# A two-helix minibinder against Campylobacter LolA

## How the starting design sits

The starting design is a 63-residue minibinder that lays two helices against LolA, the outer membrane lipoprotein carrier protein from Campylobacter.

Target sequence: MKIKILLLIAQMAFCFDIYEFKNIIKSDVSGDFNQTKNITGFKKAILSSGEFSIKNNEFIMTTLTPIFSSIKVDKNGVFLMRNGSWQKEDKSADIKLLLDIINLNIDALKAEFDINLVGTKESWKLNLTPKGYLISKIFKNIEISGSNYVKKIVLREINGDETINEFSIK

Starting binder: MKSSLKNALMLLFGALFQRLQDRLARIVADDDDDDDDDEKREERKIIEKLIEFLISIMASLLS

Predicted complex (target, then binder):
């Protein structure tokens, strides 16, 4: 009886409310990222590095090595860097399964993913298991972890491939 | 929505977009002019649909 009560208390102490998650992440961050891709059939990981910025309602993520690429998202849309200039991506999709994520609320996210959040405000891990038809065909599990900023995103794919993104703020 | 959650989700969607673009580029580079197996054609269509979804979501998130 005492051991069961202690285990229940410990479990409750490790699980902060997912609805409080949105209050712990810094609003504006920038820094560097390192990327490790483990591809099924390849013996060596593919390593990439670059920079990211989230500020002033603008998101930029730029891979610098080994091959340059850059994405920008702002109020005008999504842009890819091509031939030294930003080129707008003019794709429009009717995606009911993911549209609720646009509203950026936790209840809508739970409709698209099975969510498991553990840890503390200083060291948390969020596991997302896709439930949507299209995303579940490609991704098996998504793991996000961090503190007052997102430190790591792991994409685990149905085909066995794995991408590990590690972020460092400046 | 609070900007901090929006920023965390933008980073997630950006990472997903980047990975899906990488997979699509590999599929296109390996593809023949003629008919390939149905599994590869279906995988390409799924990835293209997901990319379209992510573009729409990311554009809406910051609009």
């Amino acid at each position: 009886m005492k051991i069961k009560i202690l285990l229940l208390i410990a479990q409750m102490a490790f699980c902060f409310d997912i609805y409080e998650f949105k209050n712990i992440i810094k609003s504006d961050v920038s820094g560097d990222f390192n990327q490790t891709k483990n591809i099924t059939g390849f013996k060596k990981a593919i390593l990439s590095s670059g920079e990211f910025s989230i500020k002033n309602n603008e998101f930029i993520m730029t891979t610098l090595t080994p091959i340059f690429s850059s994405i920008k998202v702002d109020k005008n849309g999504v842009f890819l860097m091509r031939n030294g200039s930003w080129q707008k991506e003019d794709k429009s999709a009717d995606i009911k399964l993911l549209l609720d994520i646009i509203n950026l609320n936790i209840d809508a996210l739970k409709a698209e993913f099975d969510i498991n959040l553990v840890g503390t405000k200083e060291s948390w891990k969020l596991n997302l298991t896709p439930k949507g038809y299209l995303i579940s065909k490609i991704f098996k599990n998504i793991e996000i972890s961090g503190s007052n900023y997102v430190k790591k995103i792991v994409l685990r794919e149905i085909n066995g491939d794995e991408t590990i993104n590690e972020f460092s703020i400046k | 929505m609070k900007s901090s959650l929006k920023n965390a989700l933008m980073l997630l969607f950006g990472a997903l977009f980047q990975r899906l673009q990488d997979r699509l580029a590999r599929i296109v580079a390996d593809d023949d002019d003629d008919d390939d197996d149905d599994e590869k054609r279906e995988e390409r269509k799924i990835i293209e649909k997901l990319i379209e979804f992510l573009i729409s979501i990311m554009a809406s998130l910051l609009s």

Helix 1 runs along the target's strands, with hydrophobic contacts through its middle and salt bridges near its end. Helix 2 lies mainly against target helices and loops. All structures and outcomes here come from a structural model, so the effects are plausible but untested predictions.

Each mutant is compared with the incumbent, the best design so far, whose mutations it inherits. Mutations always refer to the binder, and LolA residues are marked as the target's.

## Helix 2 and the far end of helix 1

What happens with I55T and L61F, both in helix 2?

Prediction: Binding is essentially unchanged, and the starting design stays. The smaller T55 keeps target V78 and E89 but loses K91, while F61 adds target I102 to the contact with L104. The loss and gain may offset each other, or both may matter little.

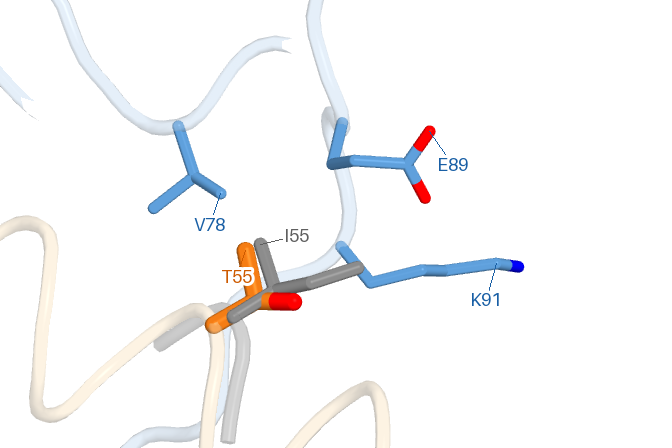
Binder I55T beside target V78, E89 and K91, with the old side chain gray, the new one orange and target residues blue. Each close-up shows one of several predicted models, with close polar atoms joined by dashes; the text follows the consensus of the predictions, so the two can differ.

How does the design respond to R23F in helix 1 with I46Q in helix 2?

Prediction: The mutant scores far below the incumbent, and the model cannot place it reliably. Phenylalanine cannot replace R23's salt bridge to target E157, and polar glutamine takes over from an isoleucine that rests against target L134, K137 and I138. Either change could be responsible.

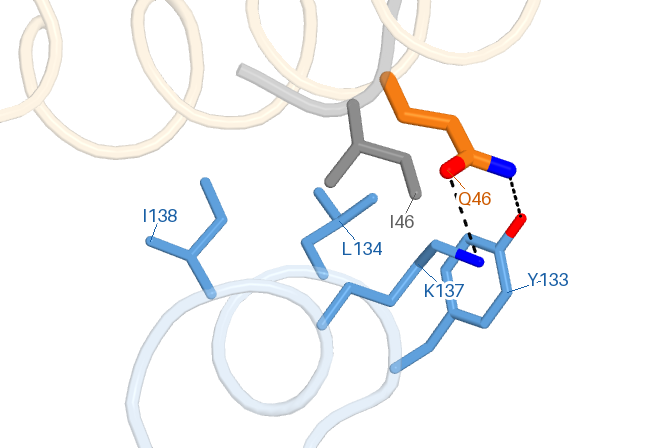
Binder I46Q with target Y133, L134, K137 and I138.

What about L20I in helix 1 and I55L in helix 2?

Prediction: This pair ranks lower. I20 keeps target F139 and adds I138, and L55 retains target V78, E89 and K91. These contacts do not explain the drop, although binder I47, F53 and L61 each lose a contact elsewhere.

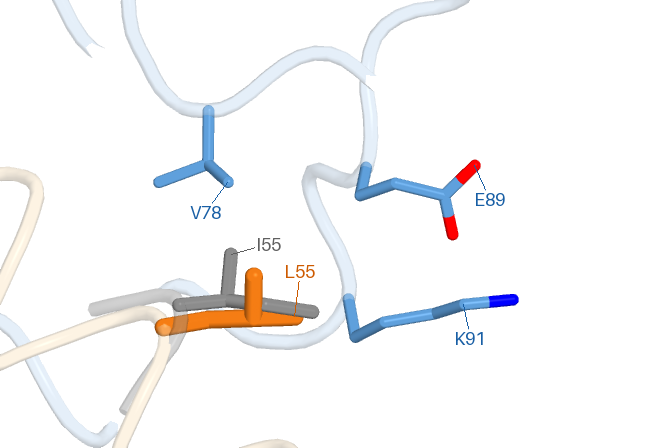
Binder I55L with target V78, E89 and K91.

What follows from Q21L in helix 1 and S56A in helix 2?

Prediction: The mutant ranks level with the incumbent and is not kept. L21 settles against target L80, which glutamine only grazes. A56 trades a hydrogen bond to the target A93 backbone for nonpolar contact with target L98, with no net benefit for the pair.

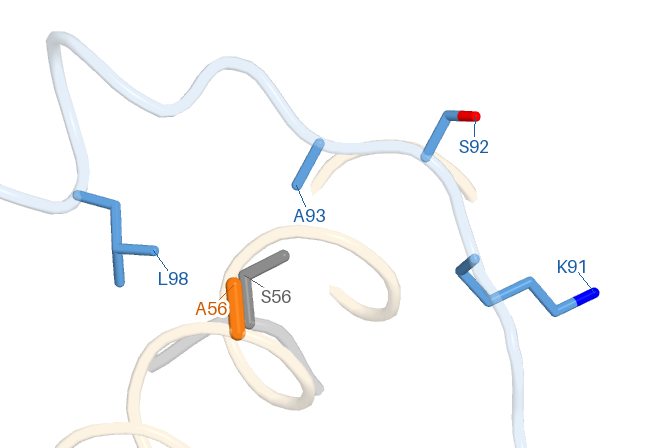
Binder S56A with target K91, S92, A93 and L98.

## The chain ends and the face of helix 1

How do M1L, L11M, L61N and L62N fare together?

Prediction: Predicted binding is greatly reduced, and the pose shifts. M11, in helix 1, keeps most of leucine's hydrophobic neighbours, exchanging target I153 for F52. At the chain ends, L1 and N61 leave target L104, and N62 gives up leucine's hold around target V73. Lost nonpolar contact at the ends may contribute.

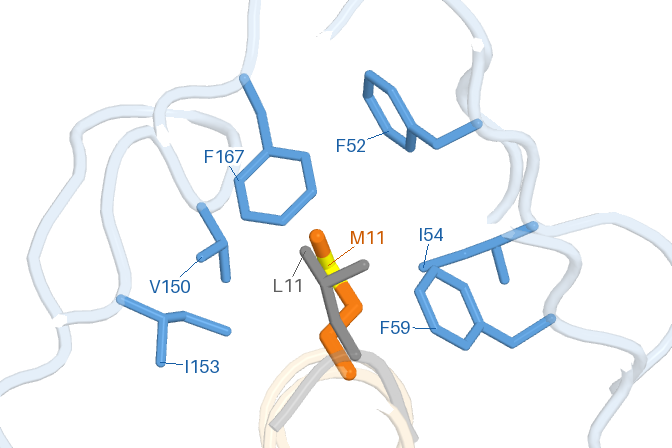
Binder L11M among target F52, I54, F59, V150, I153 and F167.

What is the effect of S4G in helix 1 and S60A in helix 2?

Prediction: The mutant is predicted to bind better and becomes the incumbent. G4 gives up serine's hydrogen bonds to the backbone of target K22 and I25, so the contacts offer no clear explanation. A60 meets target I102 as serine does. Alanine may suit that nonpolar neighbour and the helix better, but neither mutation is tested alone.

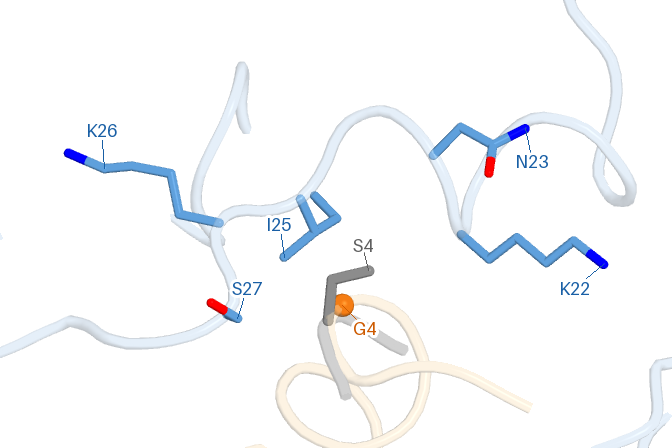
Binder S4G near target K22, I25, K26 and S27.

What happens when helix 1 takes L12E and F17Q?

Prediction: The design ranks much lower, with no dependable binding pose. In the incumbent, L12 lies against target I144, and F17 against target I71 and L80. Burying a charge and an amide against such hydrocarbon surfaces is probably costly.

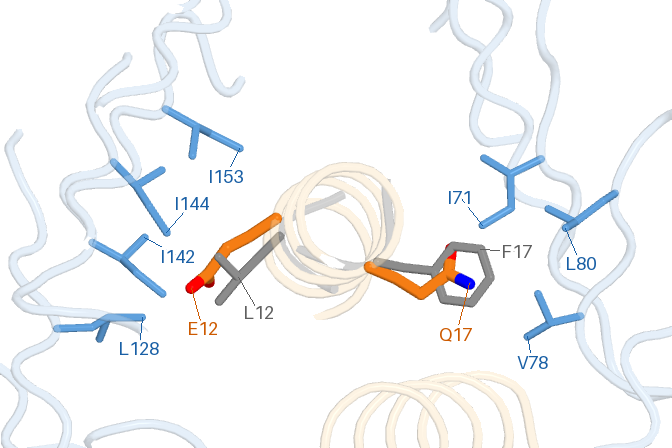
Binder L12E and F17Q with target I71, V78, L80, I142 and I144.

How do F17S and R23I, also in helix 1, compare with the incumbent?

Prediction: They score far below it. The short S17 loses target I71 and L80 and finds no lasting partner. I23 only brushes target E157 and cannot form arginine's salt bridge. Both hydrophobic contact and charge pairing go, and their shares cannot be separated.

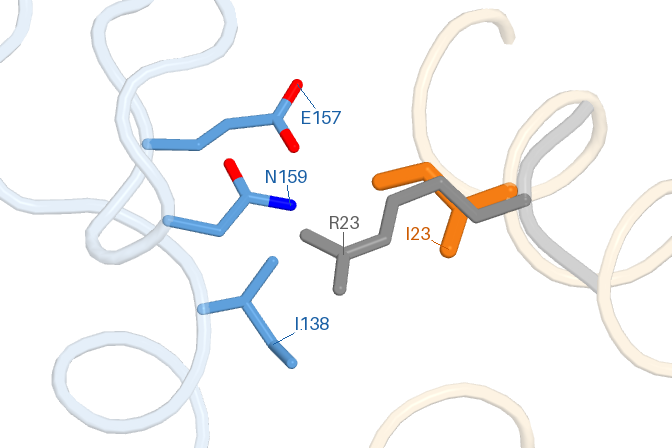
Binder R23I with target I138, E157 and N159.

What comes of K2P in the opening loop and L16Y in helix 1?

Prediction: The mutant is predicted to bind much worse. P2 loses only a faint contact with target K22. Y16 keeps target F139 and I142 but loses L155, suggesting that a rigid ring with a hydroxyl fits this site poorly, though the proline may contribute.

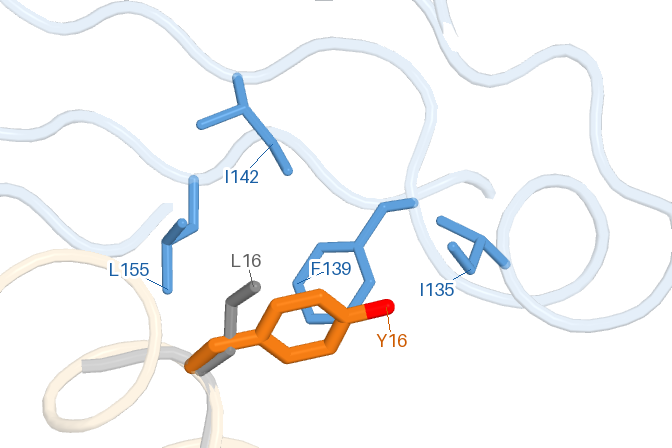
Binder L16Y with target I135, F139, I142 and L155.

What do K2Q, L5Q, N7Y and L20N do in the opening loop and helix 1?

Prediction: Together they rank lower. Q2 stays marginal, while Q5 leaves target F21 and picks up I106. Y7 moves its backbone-directed hydrogen bond from target S27 to N57, and N20 sets an amide against target F139. Polar groups at positions 5 and 20 plausibly replace favorable leucine-to-ring packing.

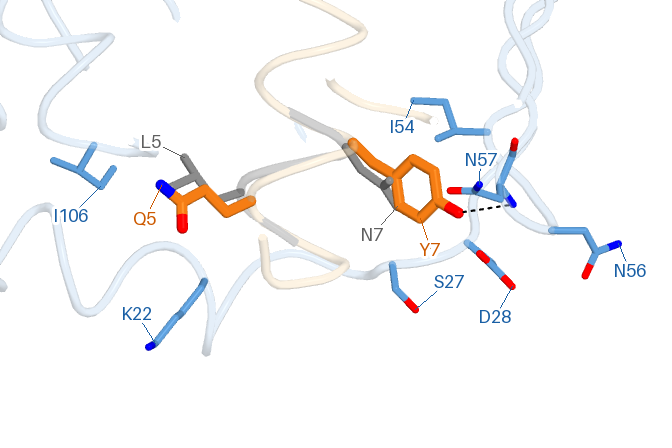
Binder N7Y and L5Q with target K22, S27, I54, N57 and I106.

## The middle of helix 1 and its surroundings

How does the combination of K2R, F17T, R26K and S56K fare?

Prediction: Predicted binding is sharply reduced. Neither R2 nor K26 holds the target, and K56 meets target L98 as serine does, now bringing a charge. T17 only skims target I71 and V78 and loses L80. This echoes the other polar replacements of F17, though each has companion mutations.

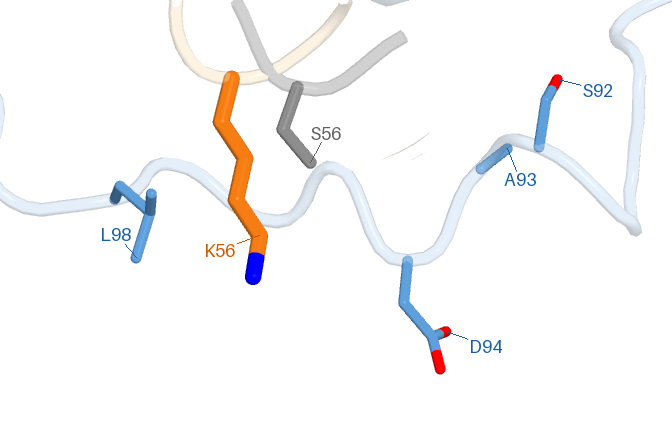
Binder S56K with target S92, A93, D94 and L98.

What happens with L16K in helix 1 plus I46V, L50M and L61F in helix 2?

Prediction: The mutant scores far below the incumbent, and its placement is uncertain. Lysine would bring a charge to L16's site among target F139, I142 and L155, a likely penalty. The mutations at 46 and 50 also reshape side chains that meet target L134 and I138. L61F appears earlier in a neutral mutant, making it a weaker suspect.

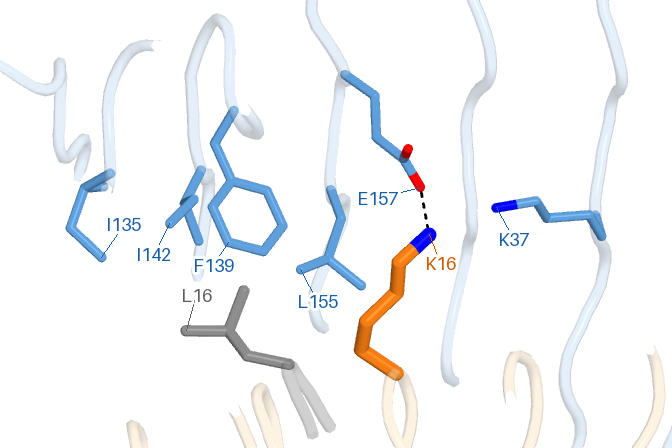
Binder L16K with target K37, I135, F139, I142, L155 and E157.

What about M10L and L16M in helix 1?

Prediction: The two designs rank about equally, so the incumbent stays. L10 keeps target F59 but loses V73, and M16 preserves target F139, I142 and L155. Set beside the tyrosine and lysine mutants, this suggests that position 16 accepts a flexible, nonpolar chain near leucine's size.

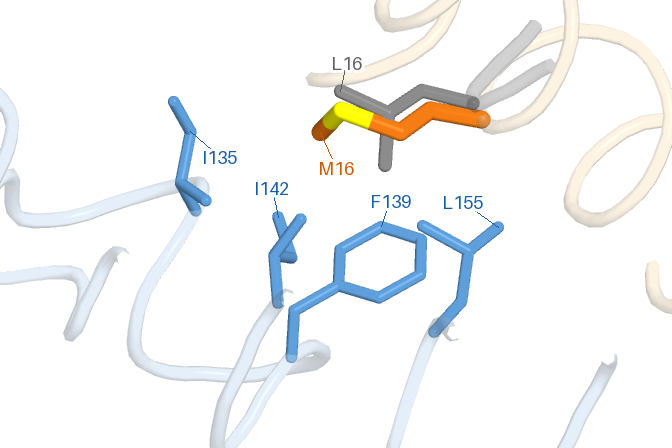
Binder L16M with target I135, F139, I142 and L155.

How do M1N and K2E in the opening loop affect the design?

Prediction: Binding is about the same, and neither mutation is kept. N1, like methionine, makes only glancing contact. E2 gains a salt bridge with target K22, but an ion pair on a probably mobile, exposed terminus may be worth little.

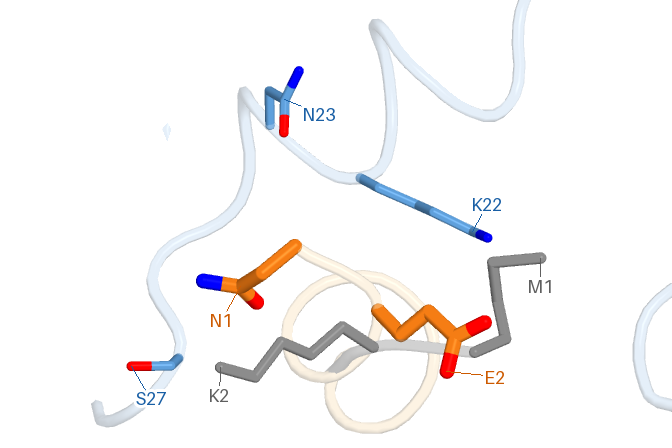
Binder M1N and K2E near target K22, N23 and S27, with the old binder laid onto the new pose.

What follows from L11K and L20Y in helix 1?

Prediction: The mutant ranks far lower, and the model finds no convincing pose. L11 normally sits among target I54, F59, V150, I153 and F167, where a lysine charge would be hard to bury. Tyrosine also adds bulk where L20 meets target F139, so both may contribute.

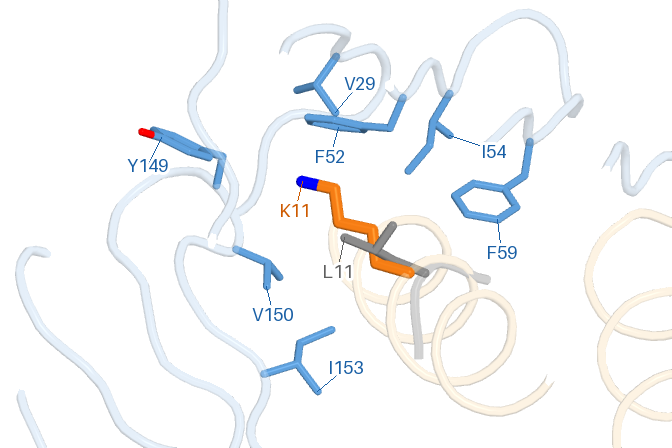
Binder L11K with target F52, I54, F59, V150 and I153.

How does L20F in helix 1 fare with E52M in helix 2?

Prediction: The pair is predicted to bind much worse. F20 still meets target F139, and M52, like glutamate, only grazes target K91 and S92. These contacts leave the large drop unexplained. Every mutant that replaces L20 ranks lower, hinting at a need for leucine's shape, but none isolates it.

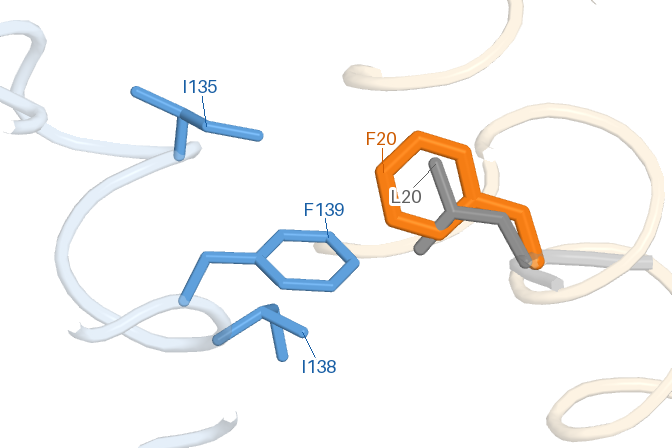
Binder L20F with target I135, I138 and F139.

## Early helix 1 and late helix 2

What do A8V, S56A, A59V and S63Q do together?

Prediction: Predicted binding is improved, and this mutant becomes the incumbent. V8 extends alanine's contact with target F21 to I25, I144 and V150, apparently filling hydrophobic space. A56 keeps target L98, adds A93 and hydrogen-bonds through its backbone to S92. V59 rests against target K75 and G77, and Q63 hydrogen-bonds to the K75 backbone. S56A brings no gain when paired with Q21L, so the other mutations may matter more.

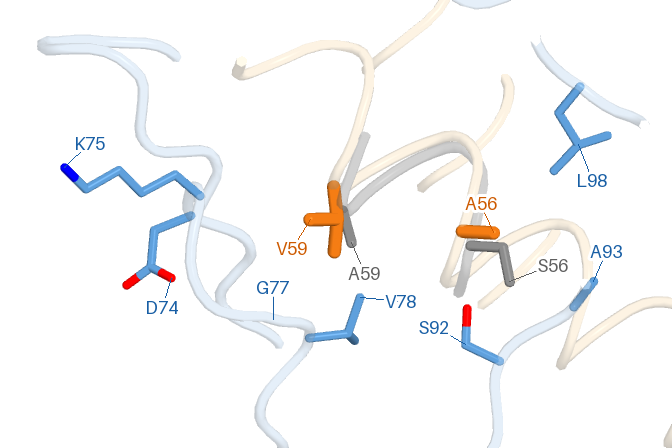
Binder S56A and A59V with target K75, G77, S92, A93 and L98.

What happens with G4V, L5M and L12W in helix 1 and V59M in helix 2?

Prediction: The mutant scores far below the incumbent. V4 sits more firmly against target K22 and I25, M5 keeps target F21, and M59 adds target N76. W12 reaches past target I142 and I144 to L109, F113 and L128, but binder V8 loses target I144 and binder L9 loses target L109. The large ring may crowd its neighbours, although it is not tested alone.

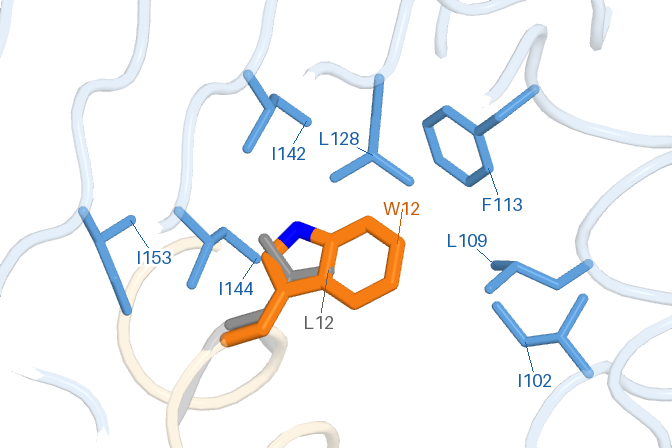
Binder L12W among target L109, F113, L128, I142 and I144.

## What this target wants from a binder

The best design carries S4G, A8V, S56A, A59V, S60A and S63Q. It ranks higher than the start, and its interface is predicted with confidence.

Final binder: MKSGLKNVLMLLFGALFQRLQDRLARIVADDDDDDDDDEKREERKIIEKLIEFLIAIMVALLQ

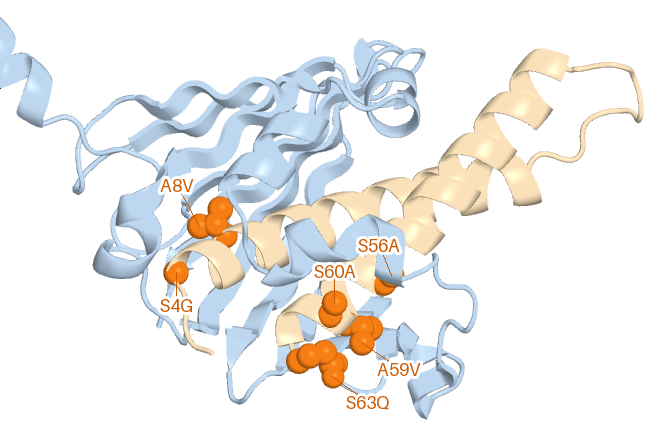
The final complex, with the target pale blue, the binder pale orange and side chains that differ from the start as orange spheres.

The predictions favor a hydrophobic face on helix 1: valine at 8, leucine at 11, 12 and 20, leucine or methionine at 16, and phenylalanine at 17. Beside that face, the best design keeps binder Q18 hydrogen-bonded to target Q35 and T63, binder R19 and R23 paired with target E157, and binder D22 with target K37. Of these polar positions, only 23 is varied, and both mutants lacking its arginine rank far lower.

On helix 2, the favored design holds I46, L50 and F53 against the region around target L134, with alanines at 56 and 60 facing target L98 and I102. Its V59 and Q63 engage the loop at target K75, and L62 stays against target V73.

The predictions disfavor charges at 11, 12 and 16, polar replacements at 17, and aromatic rings at 12, 16 and 20. Extra contacts alone do not ensure better predicted binding. Because every mutant combines mutations, these preferences remain inferences from patterns across designs.